# Reading an antibody interface with the toxin YoeB

The target was the bacterial toxin YoeB: MQTKIIQWDFDAWEDYLYWQTQDKKMLKKINQLVKDISRNPFEGIGKPEPLKGNLTGFWSRRIDGEHRLVYAVEDDKVLIFSCKGHYDD

The starting binder was an antibody Fv: VH: EVQLVQSGAEVKKPGESLKISCKGSGYTSRYYAFGWVRQMPGKGLEWMGYIVVGYNYPRYSEKFKVQVTISADKSISTAYLQWSSLKASDTAMYYCARAITDEEGGDTPWVWGQGTLVTVSS VL: DIVMTQTPLSLSVTPGQPASISCRSSQSLLHKEDDNALHWYLQKPGQSPQLLIYEASNRASGVPDRFSGSGSGTDFTLKISRVEAEDVGVYYCMQDLQLPITFGQGTKVEIK

Co-folded model of the target and the binder:
Amino acid sequence: MQTKIIQWDFDAWEDYLYWQTQDKKMLKKINQLVKDISRNPFEGIGKPEPLKGNLTGFWSRRIDGEHRLVYAVEDDKVLIFSCKGHYDD
Amino acid sequence: EVQLVQSGAEVKKPGESLKISCKGSGYTSRYYAFGWVRQMPGKGLEWMGYIVVGYNYPRYSEKFKVQVTISADKSISTAYLQWSSLKASDTAMYYCARAITDEEGGDTPWVWGQGTLVTVSS
Amino acid sequence: DIVMTQTPLSLSVTPGQPASISCRSSQSLLHKEDDNALHWYLQKPGQSPQLLIYEASNRASGVPDRFSGSGSGTDFTLKISRVEAEDVGVYYCMQDLQLPITFGQGTKVEIK
Repeated sequence: MQTKIIQWDFDAWEDYLYWQTQDKKMLKKINQLVKDISRNPFEGIGKPEPLKGNLTGFWSRRIDGEHRLVYAVEDDKVLIFSCKGHYDD
Repeated sequence: EVQLVQSGAEVKKPGESLKISCKGSGYTSRYYAFGWVRQMPGKGLEWMGYIVVGYNYPRYSEKFKVQVTISADKSISTAYLQWSSLKASDTAMYYCARAITDEEGGDTPWVWGQGTLVTVSS
Repeated sequence: DIVMTQTPLSLSVTPGQPASISCRSSQSLLHKEDDNALHWYLQKPGQSPQLLIYEASNRASGVPDRFSGSGSGTDFTLKISRVEAEDVGVYYCMQDLQLPITFGQGTKVEIK
């Protein structure tokens, strides 16, 4: 199954714009993760893992040691909720 | 410590609307969820759905997704459960519950509110 | 949906005697080959549910050490080493591995 739509929460878009001005390497990694998610939502690069507890039903991929891409998959959409910081803090 | 305080008991007639609330207090992580659980008289617990407040994103059990609306107001740390048209079969105790990260960074599954009794007399 | 099946559904126990409650899931509750997303709650008469055991075996704060949980994957057990009068109520297992969140049917524990 391949996703047809990428939907960005507004806060996630602000994170994306932050990286565009602050660290282009981070931006490049995020682009690679989103591309990989569109092909393989639950497997692939960035150590995809399902979240639990208060985020059950969401997934993450590692951008680096500090930052995570948090997303959910519905039908043929990928919903991006965050791409800066860590959901445990 | 996290506490959940729910709105008071309701007595309604079939066809009326209702919105009940659950206000959270105490420290929590930036991303937290309010879940809603129904308990019909003399019956077990049924998960209705939840909302992740930081993402403003409700998720529903299939059974309840057209029957209720779950929403939240992040500015006052409050979640809501709403019916547009109550039925006698909606008579039940409704609990809110919240999954949180504890003070040591581990997840503590679900702290529960005191419950809101909703009575819909036919 | 992950189906949670508790046995027994009712248990009448002499004070001071042990009690054991089983919870079986229709699929593994093991998260990332690490933690089981299985939790135990007690609902005392007239009260909201309260957490006893989280992630199969960890006792919640303030819960007496006579309560213990064990198991992994699909089979889980809650044990009360010595039942006291204050332990009466309905015990539920719950999984939060995936949506929808589901509960067992409940086990009513009474003193005889």

The site consisted mostly of loops and strands. A target loop running from Pro48 to Phe58 offered charged Lys52, polar Asn54 and backbone hydrogen-bonding groups. Its Leu55 and Phe58 joined the target's Val70, Leu79 and Phe81 in a hydrophobic patch. The heavy chain covered this patch, while the light chain gathered around target Lys52 and Thr56.

Nothing was measured in a lab: the structures were predicted, and each effect was judged from a model's rating of the interface. Each step was made on, and compared with, the best design so far, called the reference. Numbering is sequential along each chain.

## The heavy-chain loops

Step 1, heavy-chain T108Y, was expected to leave affinity about the same and was not kept. Neither threonine nor the larger tyrosine made steady contact with the target from this CDR-H3 position.

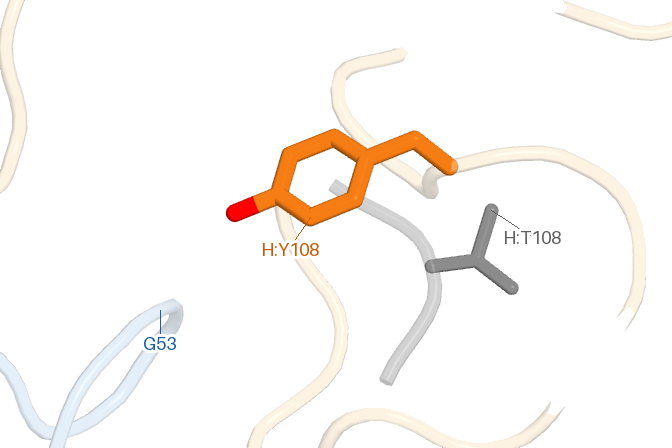
Heavy-chain T108Y is shown near target Gly53, with the old side chain gray, the new one orange and the target blue. These views use one predicted model apiece and draw its polar contacts as dashes; the discussion ignores those that don't recur across predictions.

In step 2, heavy-chain S29G left predicted affinity essentially unchanged and was set aside. The CDR-H1 serine had only grazed target Asn54, so glycine probably gave up little.

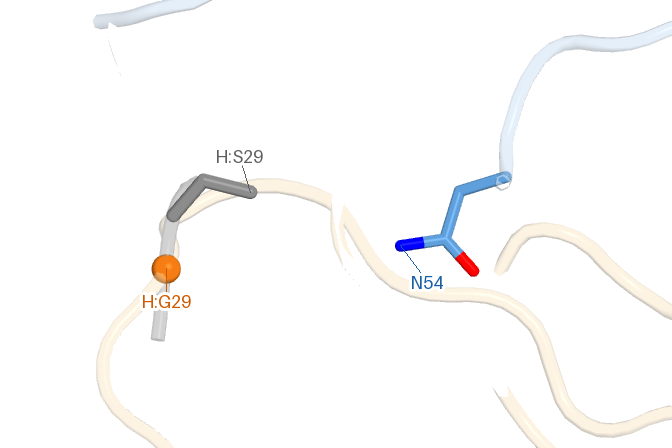
Heavy-chain S29G is shown beside target Asn54.

Step 3, heavy-chain R59T, was expected to reduce affinity and was dropped. The CDR-H2 arginine had formed a salt bridge with target Glu74, and with threonine the binder could not be placed reliably. A short, neutral side chain probably lacked the reach or charge that served this position.

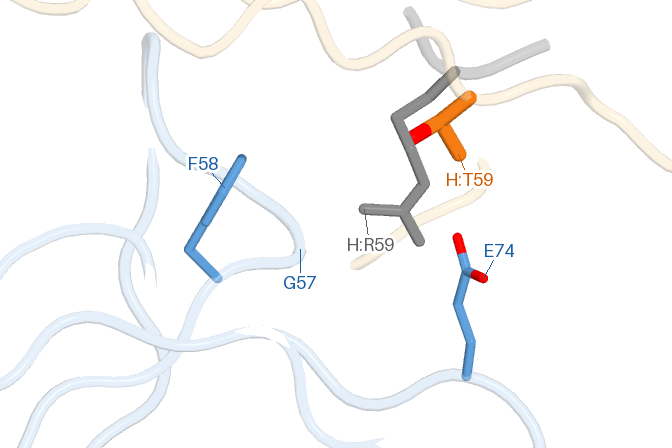
Heavy-chain R59T is shown with target Gly57, Phe58 and Glu74.

Step 4 combined heavy-chain Y31T, Y57R and R59M with light-chain L99D, and was expected to reduce affinity. In the reference, heavy-chain Tyr31 lay against target Tyr87, heavy-chain Tyr57 covered target Phe58, Leu79 and Phe81, and light-chain Leu99 rested on target Thr56 and Gly57. The variant's binding geometry was uncertain. Replacing those packing groups with polar or charged ones, and removing the heavy-chain Arg59 salt bridge, offered several possible causes. None of the edits was kept.

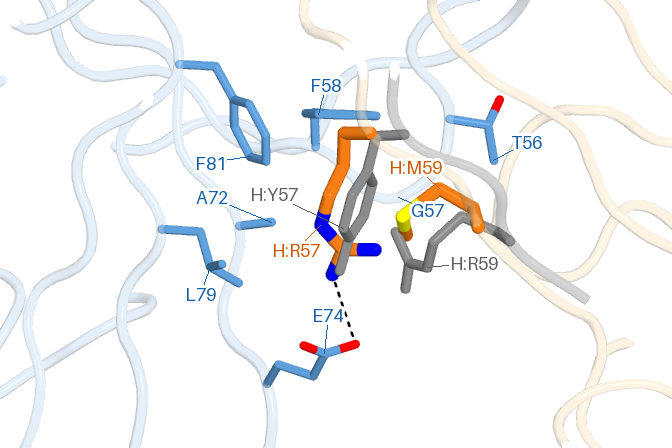
Heavy-chain Y57R and R59M are shown with target Phe58, Glu74, Leu79 and Phe81.

## Along the target loop and hydrophobic patch

Little change in affinity was expected from step 5, light-chain H31Y, and the reference stood. Both rings hydrogen-bonded to the backbone of target Pro50 and leaned on target Lys52, apparently doing the same job in CDR-L1.

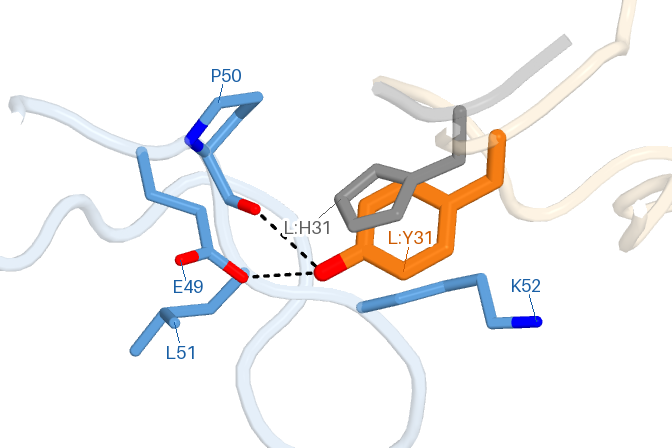
Light-chain H31Y is shown along target Glu49, Pro50, Leu51 and Lys52.

Step 6 brought together heavy-chain Y31F, A33T and V52L and light-chain E33S, a set expected to enhance affinity. It became the reference. Heavy-chain Phe31 kept the tyrosine's contacts and added target Leu55, Val70 and Ser82, perhaps because a ring without a hydroxyl settled more easily into the patch. Heavy-chain Thr33 hydrogen-bonded to both the backbone and side chain of target Asn54, where alanine had simply packed.

Heavy-chain Leu52 retained target Phe58 and traded target Leu55 for Phe81, while light-chain Ser33 just brushed target Lys52. Nearby, heavy-chain Arg30 gained hydrogen bonds to target Ser82 and the Lys84 backbone, and heavy-chain Tyr55 left much of the patch. No single edit could be credited.

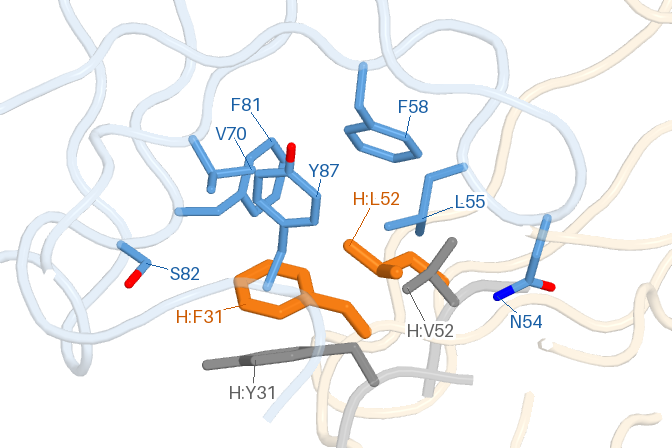
Heavy-chain Y31F and V52L are shown among target Asn54, Leu55, Phe58, Val70, Phe81, Ser82 and Tyr87.

In step 7, heavy-chain L52V with light-chain K32T, L38V and D96V was expected to reduce affinity, and the set was discarded. The shorter heavy-chain Val52 no longer reached target Phe81, and light-chain Thr32 lacked the lysine's hydrogen bond to the target Pro48 backbone. Either loss might have mattered. Light-chain position 38 remained out of contact, and light-chain Val96 preserved a backbone hydrogen bond to target Thr56.

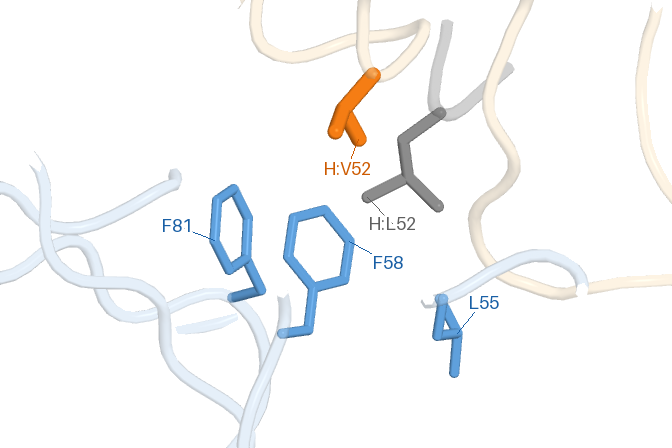
Heavy-chain L52V is shown with target Leu55, Phe58 and Phe81.

Step 8, heavy-chain D107A, was expected to enhance affinity and was carried forward. The CDR-H3 aspartate had rested against target Lys52 without a salt bridge, whereas alanine made no lasting contact. The contacts did not explain the gain, though removing a partly buried, unpaired charge might have helped.

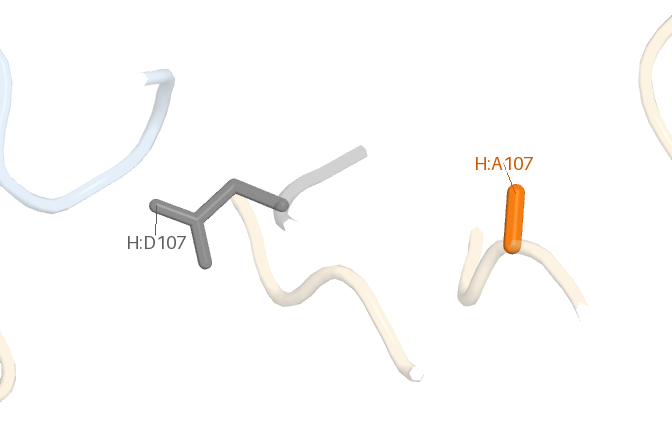
Heavy-chain D107A is shown with the old binder laid onto the new pose.

Step 9 retried light-chain K32T and D96V as a pair, which was expected to reduce affinity and was not kept. Light-chain Thr32 still touched target Pro50 but again lost the bond to the target Pro48 backbone, plausibly for lack of reach. Light-chain Val96 kept its backbone bond to target Thr56, although losing the aspartate could also have carried a cost.

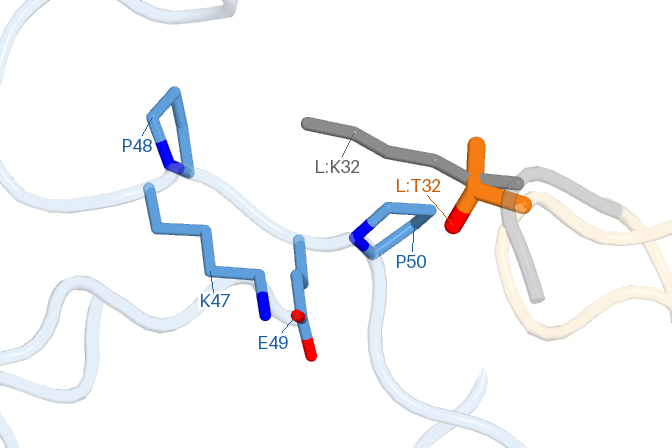
Light-chain K32T is shown beside target Lys47, Pro48, Glu49 and Pro50.

## The polar edges of the site

Step 10 joined heavy-chain R30G, Y32F and E103D to light-chain L97Y, and was expected to reduce affinity sharply. No reliable binding arrangement emerged, and the reference stayed. Heavy-chain Arg30 had hydrogen-bonded to target Ser82 and the Lys84 backbone, while the other replaced residues had made faint contact or none. That made the arginine's loss a likely cause, but not an isolated one.

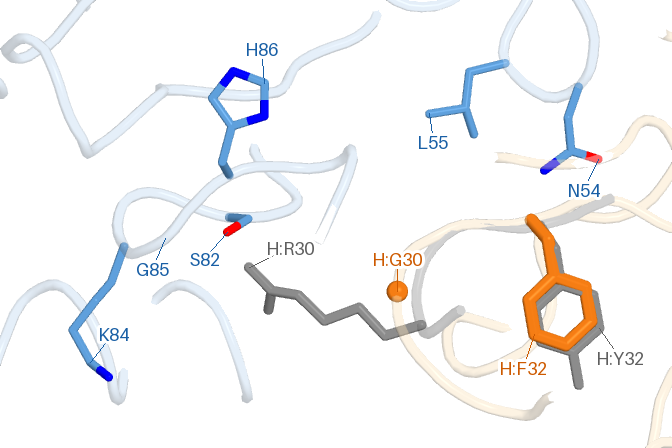
Heavy-chain R30G and Y32F are shown with target Asn54, Leu55, Ser82 and Lys84.

In step 11, heavy-chain G54R and light-chain A37L were together expected to enhance affinity, and both entered the reference. Neither small residue had held a contact with the target. Now heavy-chain Arg54 formed a salt bridge with target Asp11, light-chain Leu37 lay against target Lys52, and light-chain Ser33 gained a hydrogen bond to that lysine. Both longer side chains seemed to reach unused surface, though their shares could not be separated.

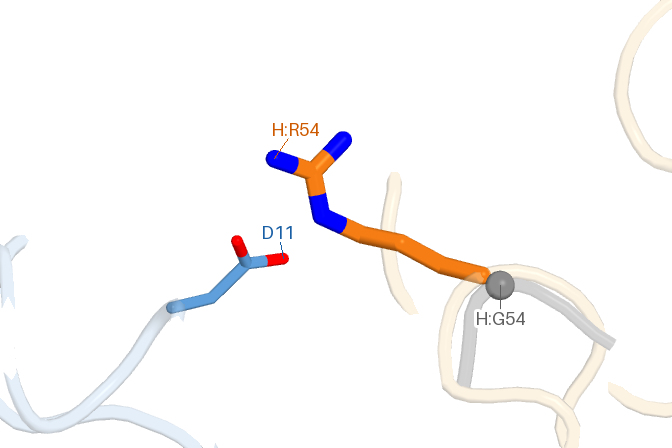
Heavy-chain G54R is shown with target Asp11.

Step 12, heavy-chain Y32K with light-chain S33D, was expected to reduce affinity and was dropped. Light-chain Asp33 replaced the serine's hydrogen bond to target Lys52 with a salt bridge. Heavy-chain Lys32 only skimmed target Asn54, as tyrosine had, but neighboring heavy-chain Thr33 lost hydrogen bonds to that asparagine. A disturbed CDR-H1 may have outweighed the new charge pair.

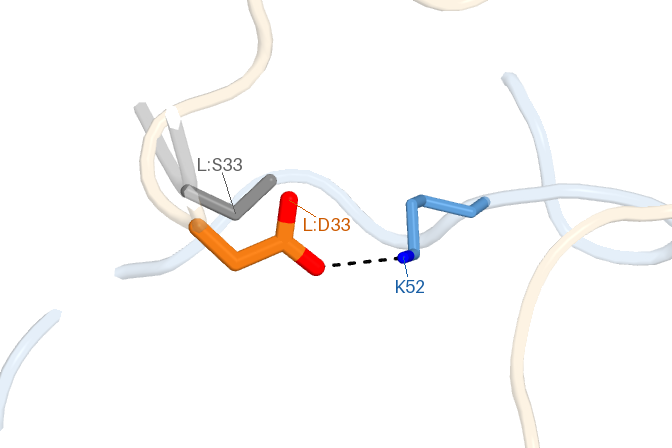
Light-chain S33D is shown with target Lys52.

## The loops around target Asn54 and Phe81

Step 13 paired heavy-chain F34M with T108Y, and affinity was expected to hold roughly level. Neither position engaged the target steadily before or after, and neither edit was kept.

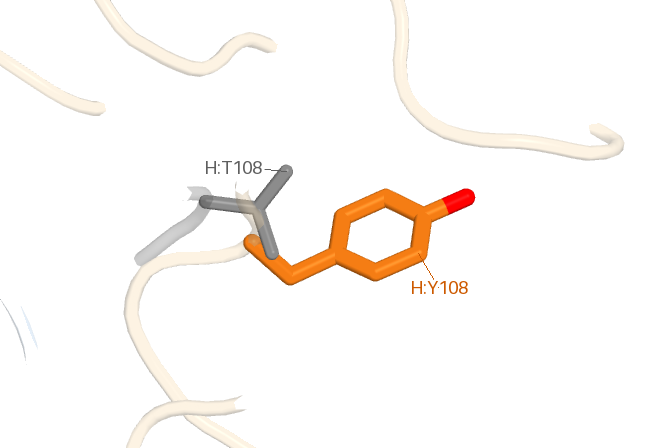
Heavy-chain T108Y is shown with no target residue close enough to draw.

Heavy-chain G106N, in step 14, made no appreciable difference to predicted affinity, so the reference stood. Glycine and asparagine alike lacked a stable target contact at this CDR-H3 position.

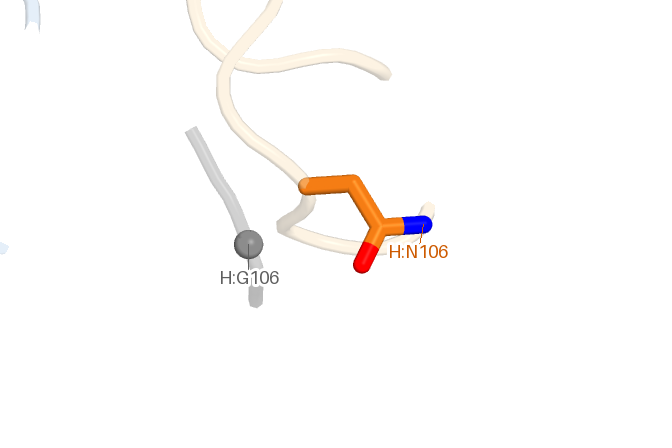
Heavy-chain G106N is shown with no target residue in drawing range.

Step 15 introduced heavy-chain F31R and A107R and light-chain E55R, which were expected to reduce affinity greatly and were discarded. Heavy-chain Arg31 left the hydrophobic patch for target Asp88 and Asp89, and heavy-chain Arg107 reached target Lys52, Gly53 and Asn54. Light-chain Arg55 lost the glutamate's faint contact with target Lys52. The binder shifted, and heavy-chain Arg30 lost its bonds to target Ser82 and Lys84. Both the missing ring and the added positive charge near a lysine could have contributed.

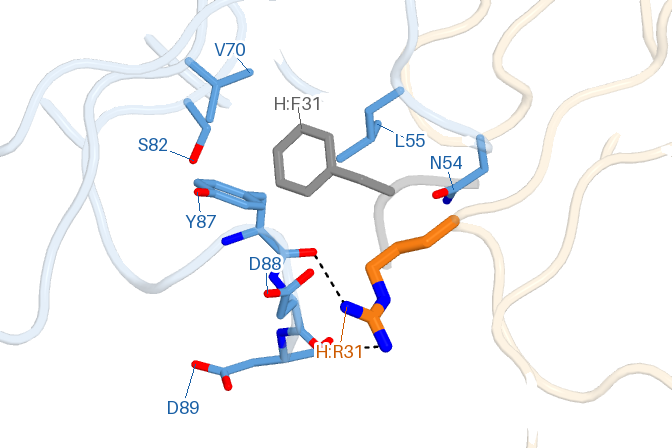
Heavy-chain F31R is shown with target Leu55, Val70, Tyr87, Asp88 and Asp89.

In step 16, heavy-chain T33S was expected to reduce affinity, and threonine stayed. Serine retained a hydroxyl, yet the hydrogen bonds to target Asn54 gave way to a glancing touch. Heavy-chain Phe31 also lost target Val70 and Ser82, and heavy-chain Leu52 lost target Phe81. Threonine's methyl group probably helped orient the hydroxyl and steady its surroundings.

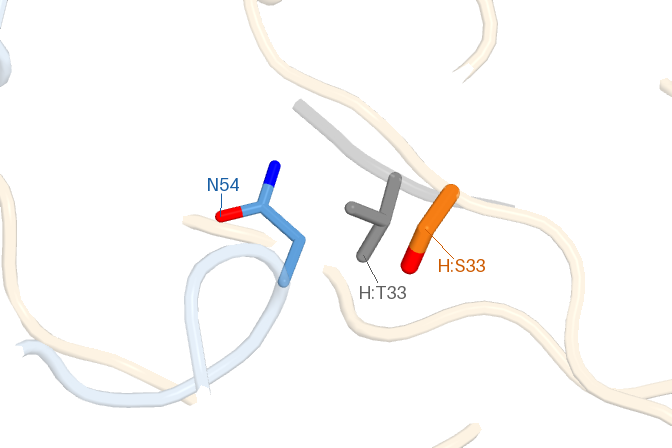
Heavy-chain T33S is shown beside target Asn54.

Step 17 combined heavy-chain Y55A and G106N with light-chain D34G, and was expected to enhance affinity. All were kept. Heavy-chain Ala55 still touched target Phe81 but gave up the tyrosine's hydrogen bond to that backbone and its contact with target Asp9. Heavy-chain Phe31 now reached target Phe81 too, perhaps using the vacated space. The other edited positions made no steady contact. G106N alone had been neutral, but the gain could not be assigned to one edit.

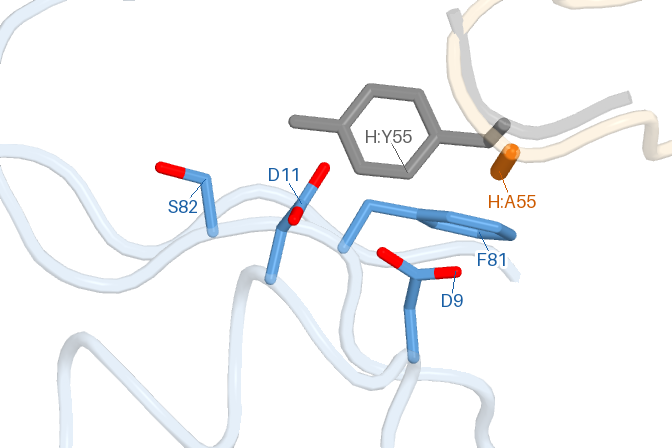
Heavy-chain Y55A is shown with target Asp9, Asp11, Phe81 and Ser82.

## The whole interface

The design from step 17 was the best overall, with predicted affinity far above the start. It carried heavy-chain Y31F, A33T, V52L, G54R, Y55A, G106N and D107A, plus light-chain E33S, D34G and A37L.

Its sequence was: VH: EVQLVQSGAEVKKPGESLKISCKGSGYTSRFYTFGWVRQMPGKGLEWMGYILVRANYPRYSEKFKVQVTISADKSISTAYLQWSSLKASDTAMYYCARAITDEEGNATPWVWGQGTLVTVSS VL: DIVMTQTPLSLSVTPGQPASISCRSSQSLLHKSGDNLLHWYLQKPGQSPQLLIYEASNRASGVPDRFSGSGSGTDFTLKISRVEAEDVGVYYCMQDLQLPITFGQGTKVEIK

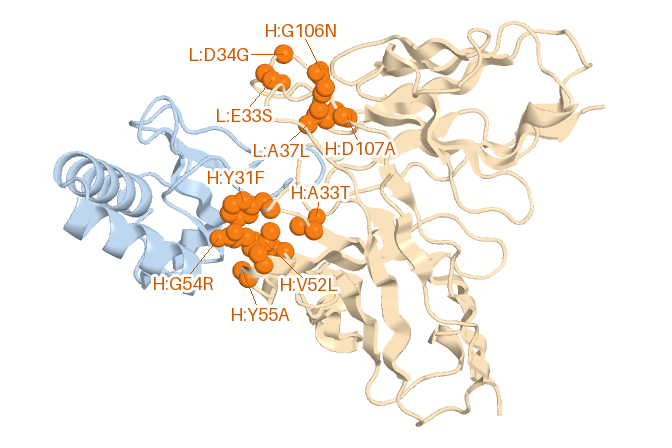
The final complex is shown with the target pale blue, the binder pale orange and the side chains that differ from the start as orange spheres.

Over the target's hydrophobic patch, the predictions favored aromatic and aliphatic side chains: heavy-chain Phe31, Leu52 and Tyr57, with a small Ala55 alongside. At target Asn54 they favored heavy-chain Thr33, which even serine could not replace. At the edges they favored long, positive side chains: heavy-chain Arg30 toward target Ser82 and Lys84, heavy-chain Arg54 toward target Asp11, and heavy-chain Arg59, which began paired with target Glu74 and ended bonded to the target Gly57 backbone.

Around target Lys52, the favored arrangement mixed salt bridges from light-chain Asp35 and Glu55, a hydrogen bond from light-chain Ser33, and packing from light-chain Leu37 and a ring at light-chain position 31. Light-chain Lys32 reached the target Pro48 backbone.

The predictions argued against shortening heavy-chain Thr33 or Arg59, and against aspartate at heavy-chain position 107. Less directly, because those edits came in groups, they disfavored removing heavy-chain Arg30 or light-chain Lys32, or putting charges in place of the rings on the hydrophobic patch.